Q: What surface does the binder cover? The target is RNA polymerase subunit sigma-70 from Planctomycetota, possibly just one domain: MMDAAFDSLFEDRRVYQRTSTRRASMEKSLTEPEFARAVSAGLPKLIAIARRLSGNEDIAADAVQNALLKASKSWRQFRGQSHVDTWLTKIVIHAVRDGMASQRRRREHLPPPPDIQRDGHNRCESQSENLVAPERGPTQQVLDAEVRSVVAAAVRELPDRQREVFGLMVWQNMTAREVGQLLDITPQTVHANLHAARKRLRELLEPFVHDDRD
The starting design is a 94-residue minibinder: DAEEELEELVEEFGRTLFLMKIAARVLKSADLSPDDRRFAIRFWDRLVQRARSLIEAMRALADAEDDDDFDEVVDELEDLLDEAEEYMDSSDDD

The predicted pose of the binder on its target:
Amino acid sequence: MMDAAFDSLFEDRRVYQRTSTRRASMEKSLTEPEFARAVSAGLPKLIAIARRLSGNEDIAADAVQNALLKASKSWRQFRGQSHVDTWLTKIVIHAVRDGMASQRRRREHLPPPPDIQRDGHNRCESQSENLVAPERGPTQQVLDAEVRSVVAAAVRELPDRQREVFGLMVWQNMTAREVGQLLDITPQTVHANLHAARKRLRELLEPFVHDDRD
Amino acid sequence: DAEEELEELVEEFGRTLFLMKIAARVLKSADLSPDDRRFAIRFWDRLVQRARSLIEAMRALADAEDDDDFDEVVDELEDLLDEAEEYMDSSDDD
């Protein structure tokens, strides 16, 4: 298997001797192979969450990298009060939130993207029909892509908790119980935030797209 | 002082290689969507950039210390990084 040959590249004694000398007093909890397995198995899901919540490939890449580097420094202190997957997901969500806050500060410094300038006015009438018509022809595929882009931009403008609840429940198909565990809120509060998010999205998407305003 | 800074950089390099190993396993063994594959490749590339920056920092510090033993360690770490990149580039599983 490729993995065995590739793994041997990382078993160099010089790297192990240097790094392990500093960590002689580590406490037990997870082993390094257990942590590696958890990250490897969870990485696709962490990536999907970061992309969906941020709507931005660069923010998502930074968030996942920063979260995993942080986890790699502290995983030995993980006490097992929750699944490792839940712990990793919490760190990623936090890093996405931080990355989006940083982007908001830059965006206020630079001109906004065109679709942000239009999120209140320039909505196509086709959105009034549940977003997706039953027919899927080439013209409808182009309209569907534009609608998805507008929806993603609107979701990005939601308050952090509403955006997170919407993305986790709607795009990741998580239950209110699962989302409540990730965000440390009750399922009732999850449902309330989902309702608020949907109401806000209807308001943002209801005006027709500014197509020529002439 | 300088010795502690060099050890810290080696530890960061080790953590970066650890994540590169994980990213490579995901890219090689997981059945990813095209979008997720592109993201995982970008994630790999960012880790490689970090590893290169750490090599440059370790090299500069080793040169300032004129420490032949540490220069040899940095050479081996750079060889490991080069080999990891070559292995990933030569894969035809994609």

A: It covers a largely helical surface, where nonpolar target residues such as Phe6, Phe10, Ile47 and Leu68 lie among charged ones such as Asp7, Arg51 and Asp62. All structures and outcomes here are computed predictions, not measurements.

Q: Rate the binder edits Val10Asn + Lys21Tyr + Val26Ala: are they predicted to help, hurt or be neutral?

A: Neutral, so they are dropped. In helix 1, Tyr21 trades lysine's salt bridges to target Asp7 and Glu11 for contact with target Leu9. Asn10 only grazes target Arg18, and Ala26 loses target Ser40 and Leu43. The binder settles differently, and new contacts with target Phe6 and Phe10 may compensate.

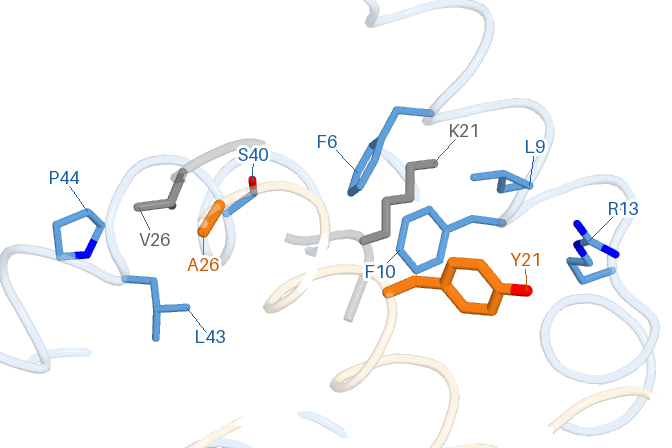
Lys21Tyr and Val26Ala with target Phe6, Leu9, Phe10 and Leu43, showing old side chains in gray, new ones in orange and target residues in blue. Each close-up shows one of several predicted models, with close polar atoms joined by dashes; a bond that most other predictions lack is treated as absent in the text.

Q: How would you describe the impact of Asp35Gly + Arg46Gln + Arg50Gly on binding?

A: Negative in the prediction, so the starting design stays. In helix 2, Asp35 grazes target Arg51, Arg46 pairs with target Asp62, and Arg50 rests against target Leu69. The candidate cannot be placed reliably. Losing the salt bridge may contribute, but no edit is isolated.

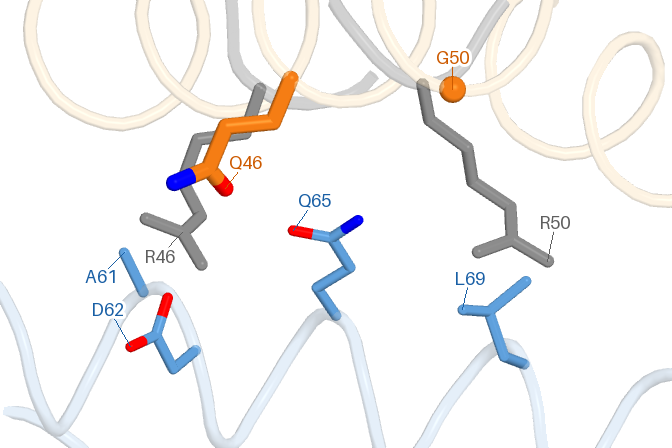
Arg46Gln and Arg50Gly with target Ala61, Asp62, Gln65 and Leu69.

Q: Does Arg25Tyr weaken or strengthen predicted binding?

A: It strengthens it, giving the best design so far. This helix 1 position gives up a salt bridge to target Asp7, and tyrosine only brushes target Ser40. However, binder Ile22 gains target Phe10 and Ala36, so the benefit may come from better nonpolar packing nearby.

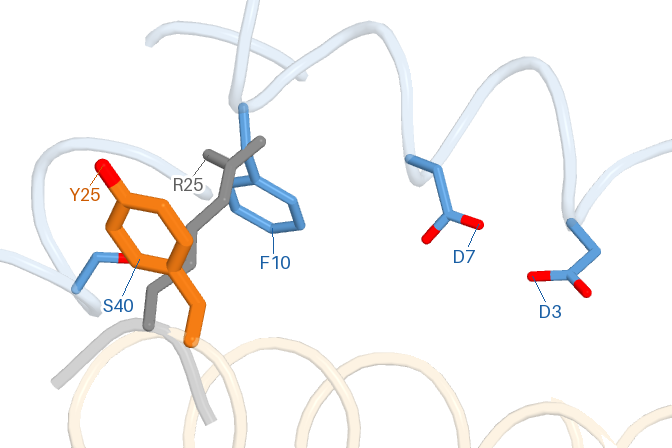
Arg25Tyr with target Asp3, Asp7, Phe10 and Ser40.

Q: What is the predicted rating for Phe18Leu + Leu19Val + Phe43Gln?

A: Neutral, and they are not kept. Leu18 retains target Phe35, and Val19 retains target Leu68 and Leu69. In helix 2, Gln43 replaces packing against target Leu43, Val64 and Gln65 with a hydrogen bond to the backbone of target Ala61. The binder moves, and gains and losses seem to cancel.

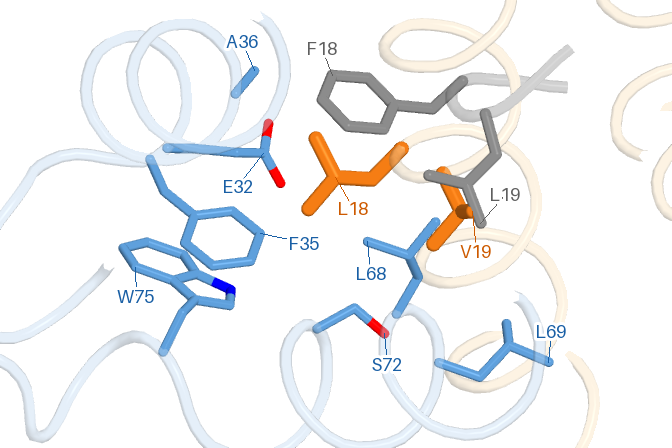
Phe18Leu and Leu19Val with target Phe35, Ala36, Leu68 and Leu69.

Q: What impact is expected from Gly14Trp + Leu19Ser + Val26Ala?

A: Positive, making this the best design so far. In helix 1, Gly14 has no lasting contact, whereas Trp14 reaches target Val15, Tyr16, Arg23, Met26 and Leu30. Ser19 keeps target Leu68 but loses Leu69, and Ala26 swaps target Ser40 for Leu43 as the binder repositions. Burying a large ring is a plausible explanation, though all three edits share the credit.

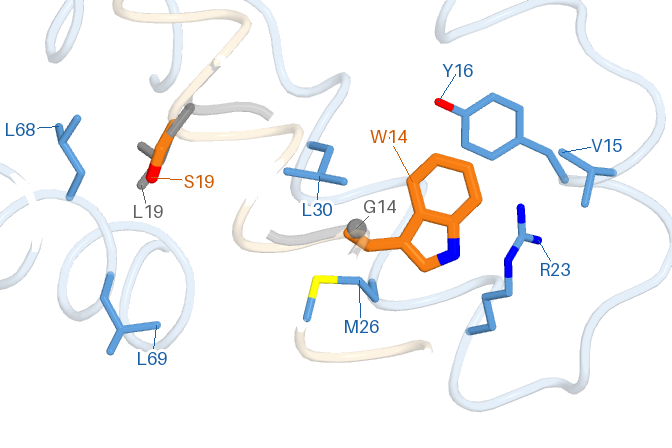
Gly14Trp and Leu19Ser with target Tyr16, Met26, Leu30 and Leu68, the old binder overlaid on the new pose.

Q: Does Val10Ser + Glu11Ala + Arg46Leu weaken or strengthen modelled binding?

A: It weakens it greatly and is discarded. Ser10 loses valine's contact with target Arg23. Binder Glu11 and Arg46 form salt bridges to target Arg22 and Asp62, which their uncharged replacements cannot. All three new side chains make only glancing contact, so the losses may add up.

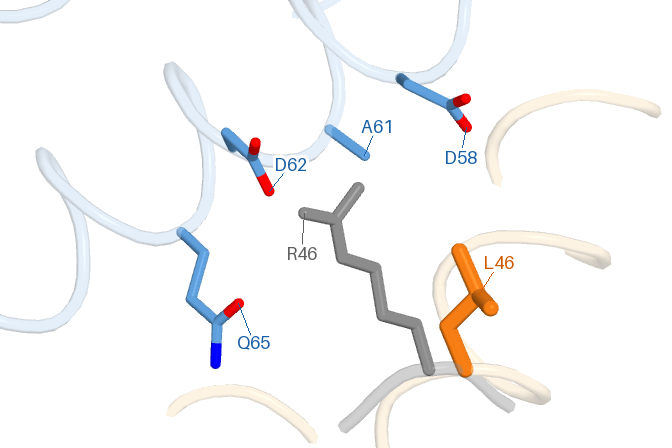
Arg46Leu with target Asp58, Ala61, Asp62 and Gln65.

Q: Is Glu7Tyr predicted to help, hurt or be neutral?

A: Neutral, so Glu7 stays. Early in helix 1, tyrosine exchanges a salt bridge to target Arg22 for contact with target Thr21. That particular charge pair appears replaceable.

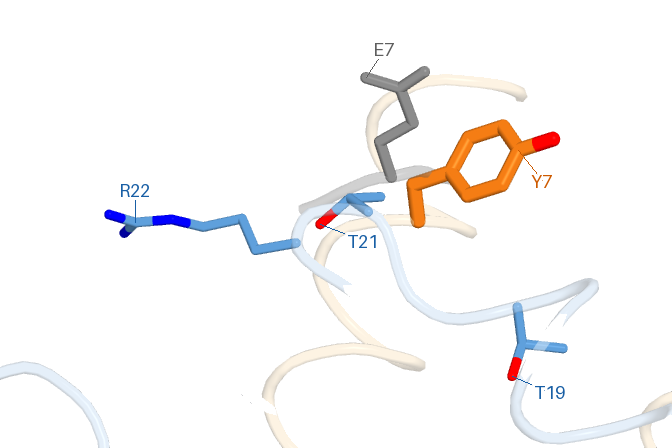
Glu7Tyr with target Thr19, Thr21 and Arg22.

Q: How would you describe the impact of Val73Ser?

A: Negative, by the prediction, so Val73 stays. From helix 3, valine leans on target Arg18, while the smaller, polar serine holds no lasting contact. Binder Trp14 also loses target Tyr16, Arg23 and Leu30, suggesting that valine helps seat this part of the interface.

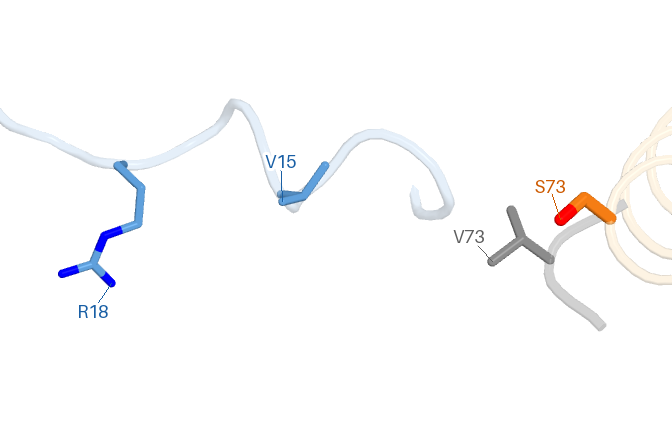
Val73Ser with target Val15 and Arg18.

Q: Does Ala23Gln + Phe39Val + Glu72Asp weaken or strengthen predicted binding?

A: It weakens it sharply and is dropped. Binder Phe39, in helix 2, lies against target Ile47, Arg51, Glu57, Ala60 and Ala61. Binder Ala23 brushes target Leu43, and binder Glu72 pairs with target Arg18. No dependable arrangement emerges for the candidate. Valine may underfill the ring's space, but either companion edit could matter.

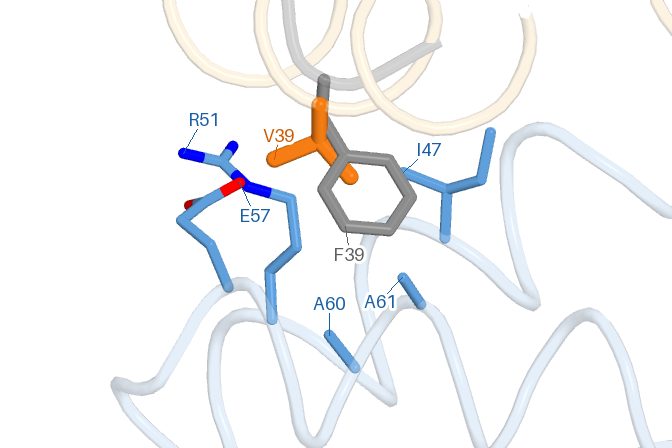
Phe39Val with target Ile47, Arg51 and Ala61, the candidate overlaid on the earlier design's pose.

Q: How do the predictions rate Asp35Gly + Ala84Leu + Tyr87Thr?

A: They help, and this becomes the best design so far. Gly35 gains a backbone hydrogen bond to target Arg51. In helix 3, Leu84 nestles against target Phe6, Leu9 and Phe10, a greasy patch that alanine hardly reaches. Thr87 keeps target Phe6 but gives up Met2 and Asp3. The gains seem to outweigh that loss, though their shares are unknown.

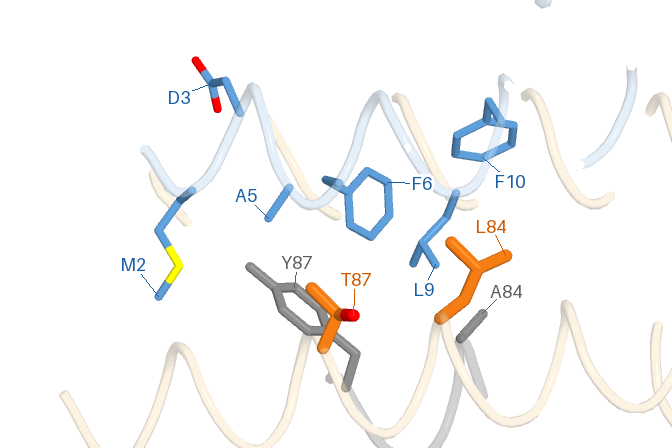
Tyr87Thr and Ala84Leu with target Met2, Asp3, Phe6, Leu9 and Phe10.

Q: What is the expected impact of Ala23Gln + Phe39Leu + Glu83Arg?

A: Strongly negative, so none is kept. The candidate has no trustworthy placement. Leucine lacks Phe39's flat ring, and Arg83 reverses a helix 3 charge beside target Leu9. Both candidates that replace Phe39 also carry Ala23Gln, so crowding near target Leu43 could equally explain their results.

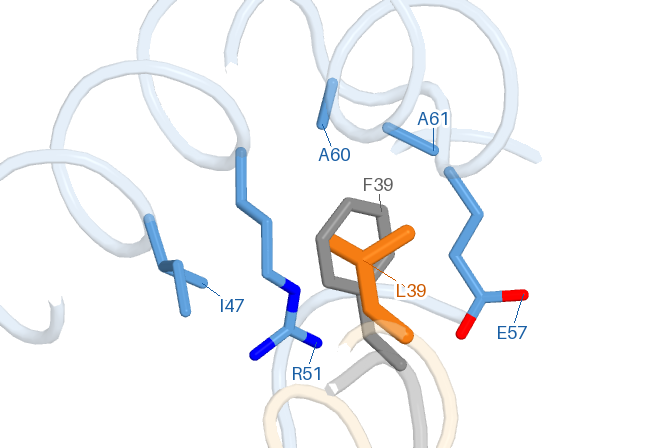
Phe39Leu with target Ile47, Arg51, Glu57, Ala60 and Ala61.

Q: Does Arg15His weaken or strengthen modelled binding?

A: Neither; it holds steady, and Arg15 stays. In helix 1, histidine keeps target Leu69, Lys73 and a hydrogen bond to Ser72, and adds Met26. It avoids arginine's like-charge approach to target Lys73 but loses the bond to Ser72's backbone, perhaps an even trade.

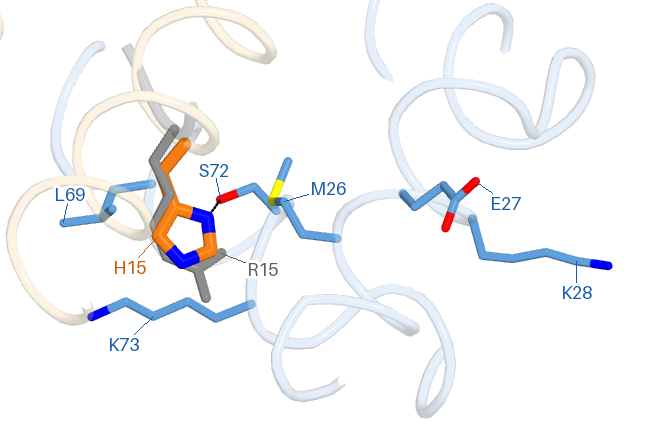
Arg15His with target Met26, Leu69, Ser72 and Lys73.

Q: Rate Phe18Ile + Asp36Phe + Glu76Asp: what is predicted?

A: They hurt badly and are dropped. Binder Phe18 sits among target Leu30, Phe35, Ala71 and Ser72, binder Asp36 pairs with target Arg51, and binder Glu76 has no lasting contact. The candidate's position is too uncertain to show new contacts. Losing the ring, the salt bridge or both could be responsible.

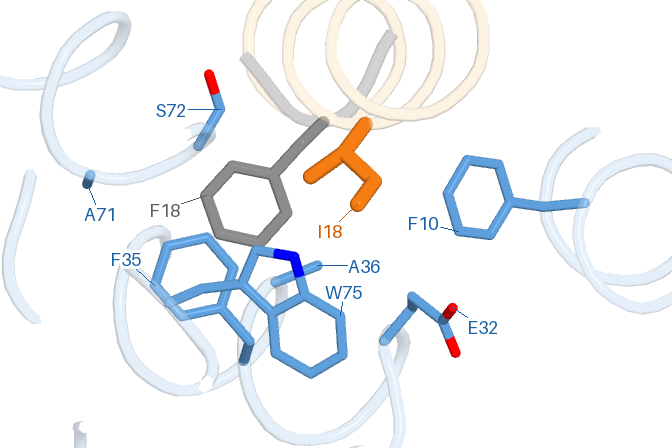
Phe18Ile with target Phe35, Ala36, Ala71 and Ser72.

Q: How would you describe the predicted impact of Arg50Gly?

A: Positive, giving the best design so far. In helix 2, Arg50 only skims target Gln65 and glycine has no lasting contact, so the contacts do not explain the gain. With Asp35Gly also accepted, suspicion for the earlier triple edit's setback falls on Arg46Gln, although the surrounding design has changed.

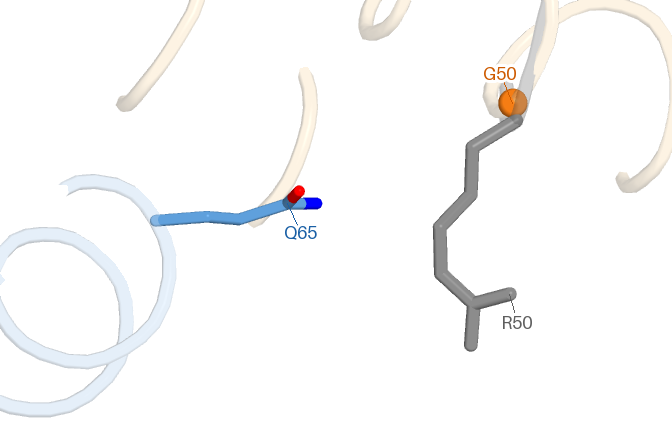
Arg50Gly with target Gln65.

Q: Does Ile22Val + Tyr25Phe + Trp44Phe weaken or strengthen predicted binding?

A: It weakens it severely and is discarded. By now, binder Ile22 meets target Ala36, Val39, Ser40, Leu43 and Leu68, binder Tyr25 hydrogen-bonds to target Asp7, and binder Trp44 touches target Phe6. The candidate lacks a reliable placement. Each substitution looks conservative, but together they remove bulk and a hydroxyl from what may be a snug fit.

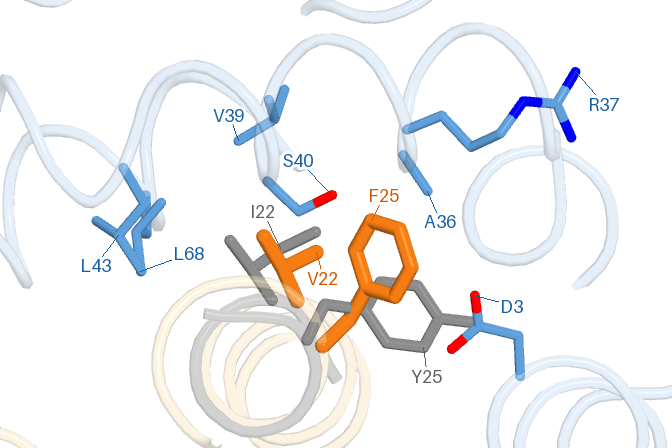
Tyr25Phe and Ile22Val with target Val39, Ser40, Leu43 and Leu68, the candidate overlaid on the earlier design's pose.

Q: Is Phe18Met expected to help, hurt or be neutral?

A: It hurts, so Phe18 stays. Methionine loses the ring's contacts with target Leu30, Phe35, Ala71 and Ser72 and only grazes Ala36. Binder Arg15 also loses its hydrogen bonds to target Ser72. A rigid ring may brace this region, although leucine is tolerated alongside other edits in an earlier design.

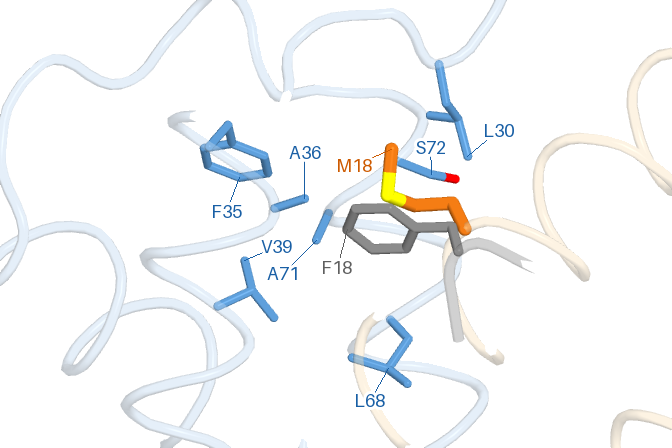
Phe18Met with target Leu30, Phe35, Ala36, Ala71 and Ser72.

Q: Which design is best overall?

A: The one carrying Gly14Trp + Leu19Ser + Arg25Tyr + Val26Ala + Asp35Gly + Arg50Gly + Ala84Leu + Tyr87Thr. It is predicted to bind far better than the start, with a confidently modelled interface. Its sequence is: DAEEELEELVEEFWRTLFSMKIAAYALKSADLSPGDRRFAIRFWDRLVQGARSLIEAMRALADAEDDDDFDEVVDELEDLLDELEETMDSSDDD

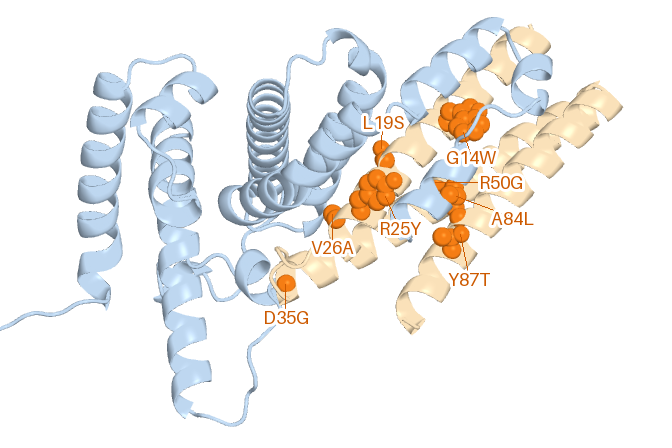
The whole final complex, with the target in pale blue, the binder in pale orange and side chains that differ from the start as orange spheres.

Q: What does this target want from a binder?

A: The predictions favor substantial nonpolar side chains on all three binder helices. In helix 1, these are Trp14 against target Tyr16, Met26 and Leu30, Phe18 against target Phe35, and Ile22 against target Val39 and Leu43. Helix 2 places Phe39 against target Ile47 and Ala61. Helix 3 sets Val73 against target Arg18 and Leu84 against target Phe6, Leu9 and Phe10.

Around these, the predictions favor tyrosine over arginine at binder position 25, glycine at 35 and 50, and complementary charges: binder Lys21, Asp36 and Arg46 opposite target Asp7, Arg51 and Asp62. Binder positions 7 and 15 show some latitude.

They disfavor Phe18Met and Val73Ser individually. On the less specific evidence of combined edits, they also argue against shrinking binder Ile22 or Phe39, enlarging Ala23, or removing the charge of Asp36 or Arg46.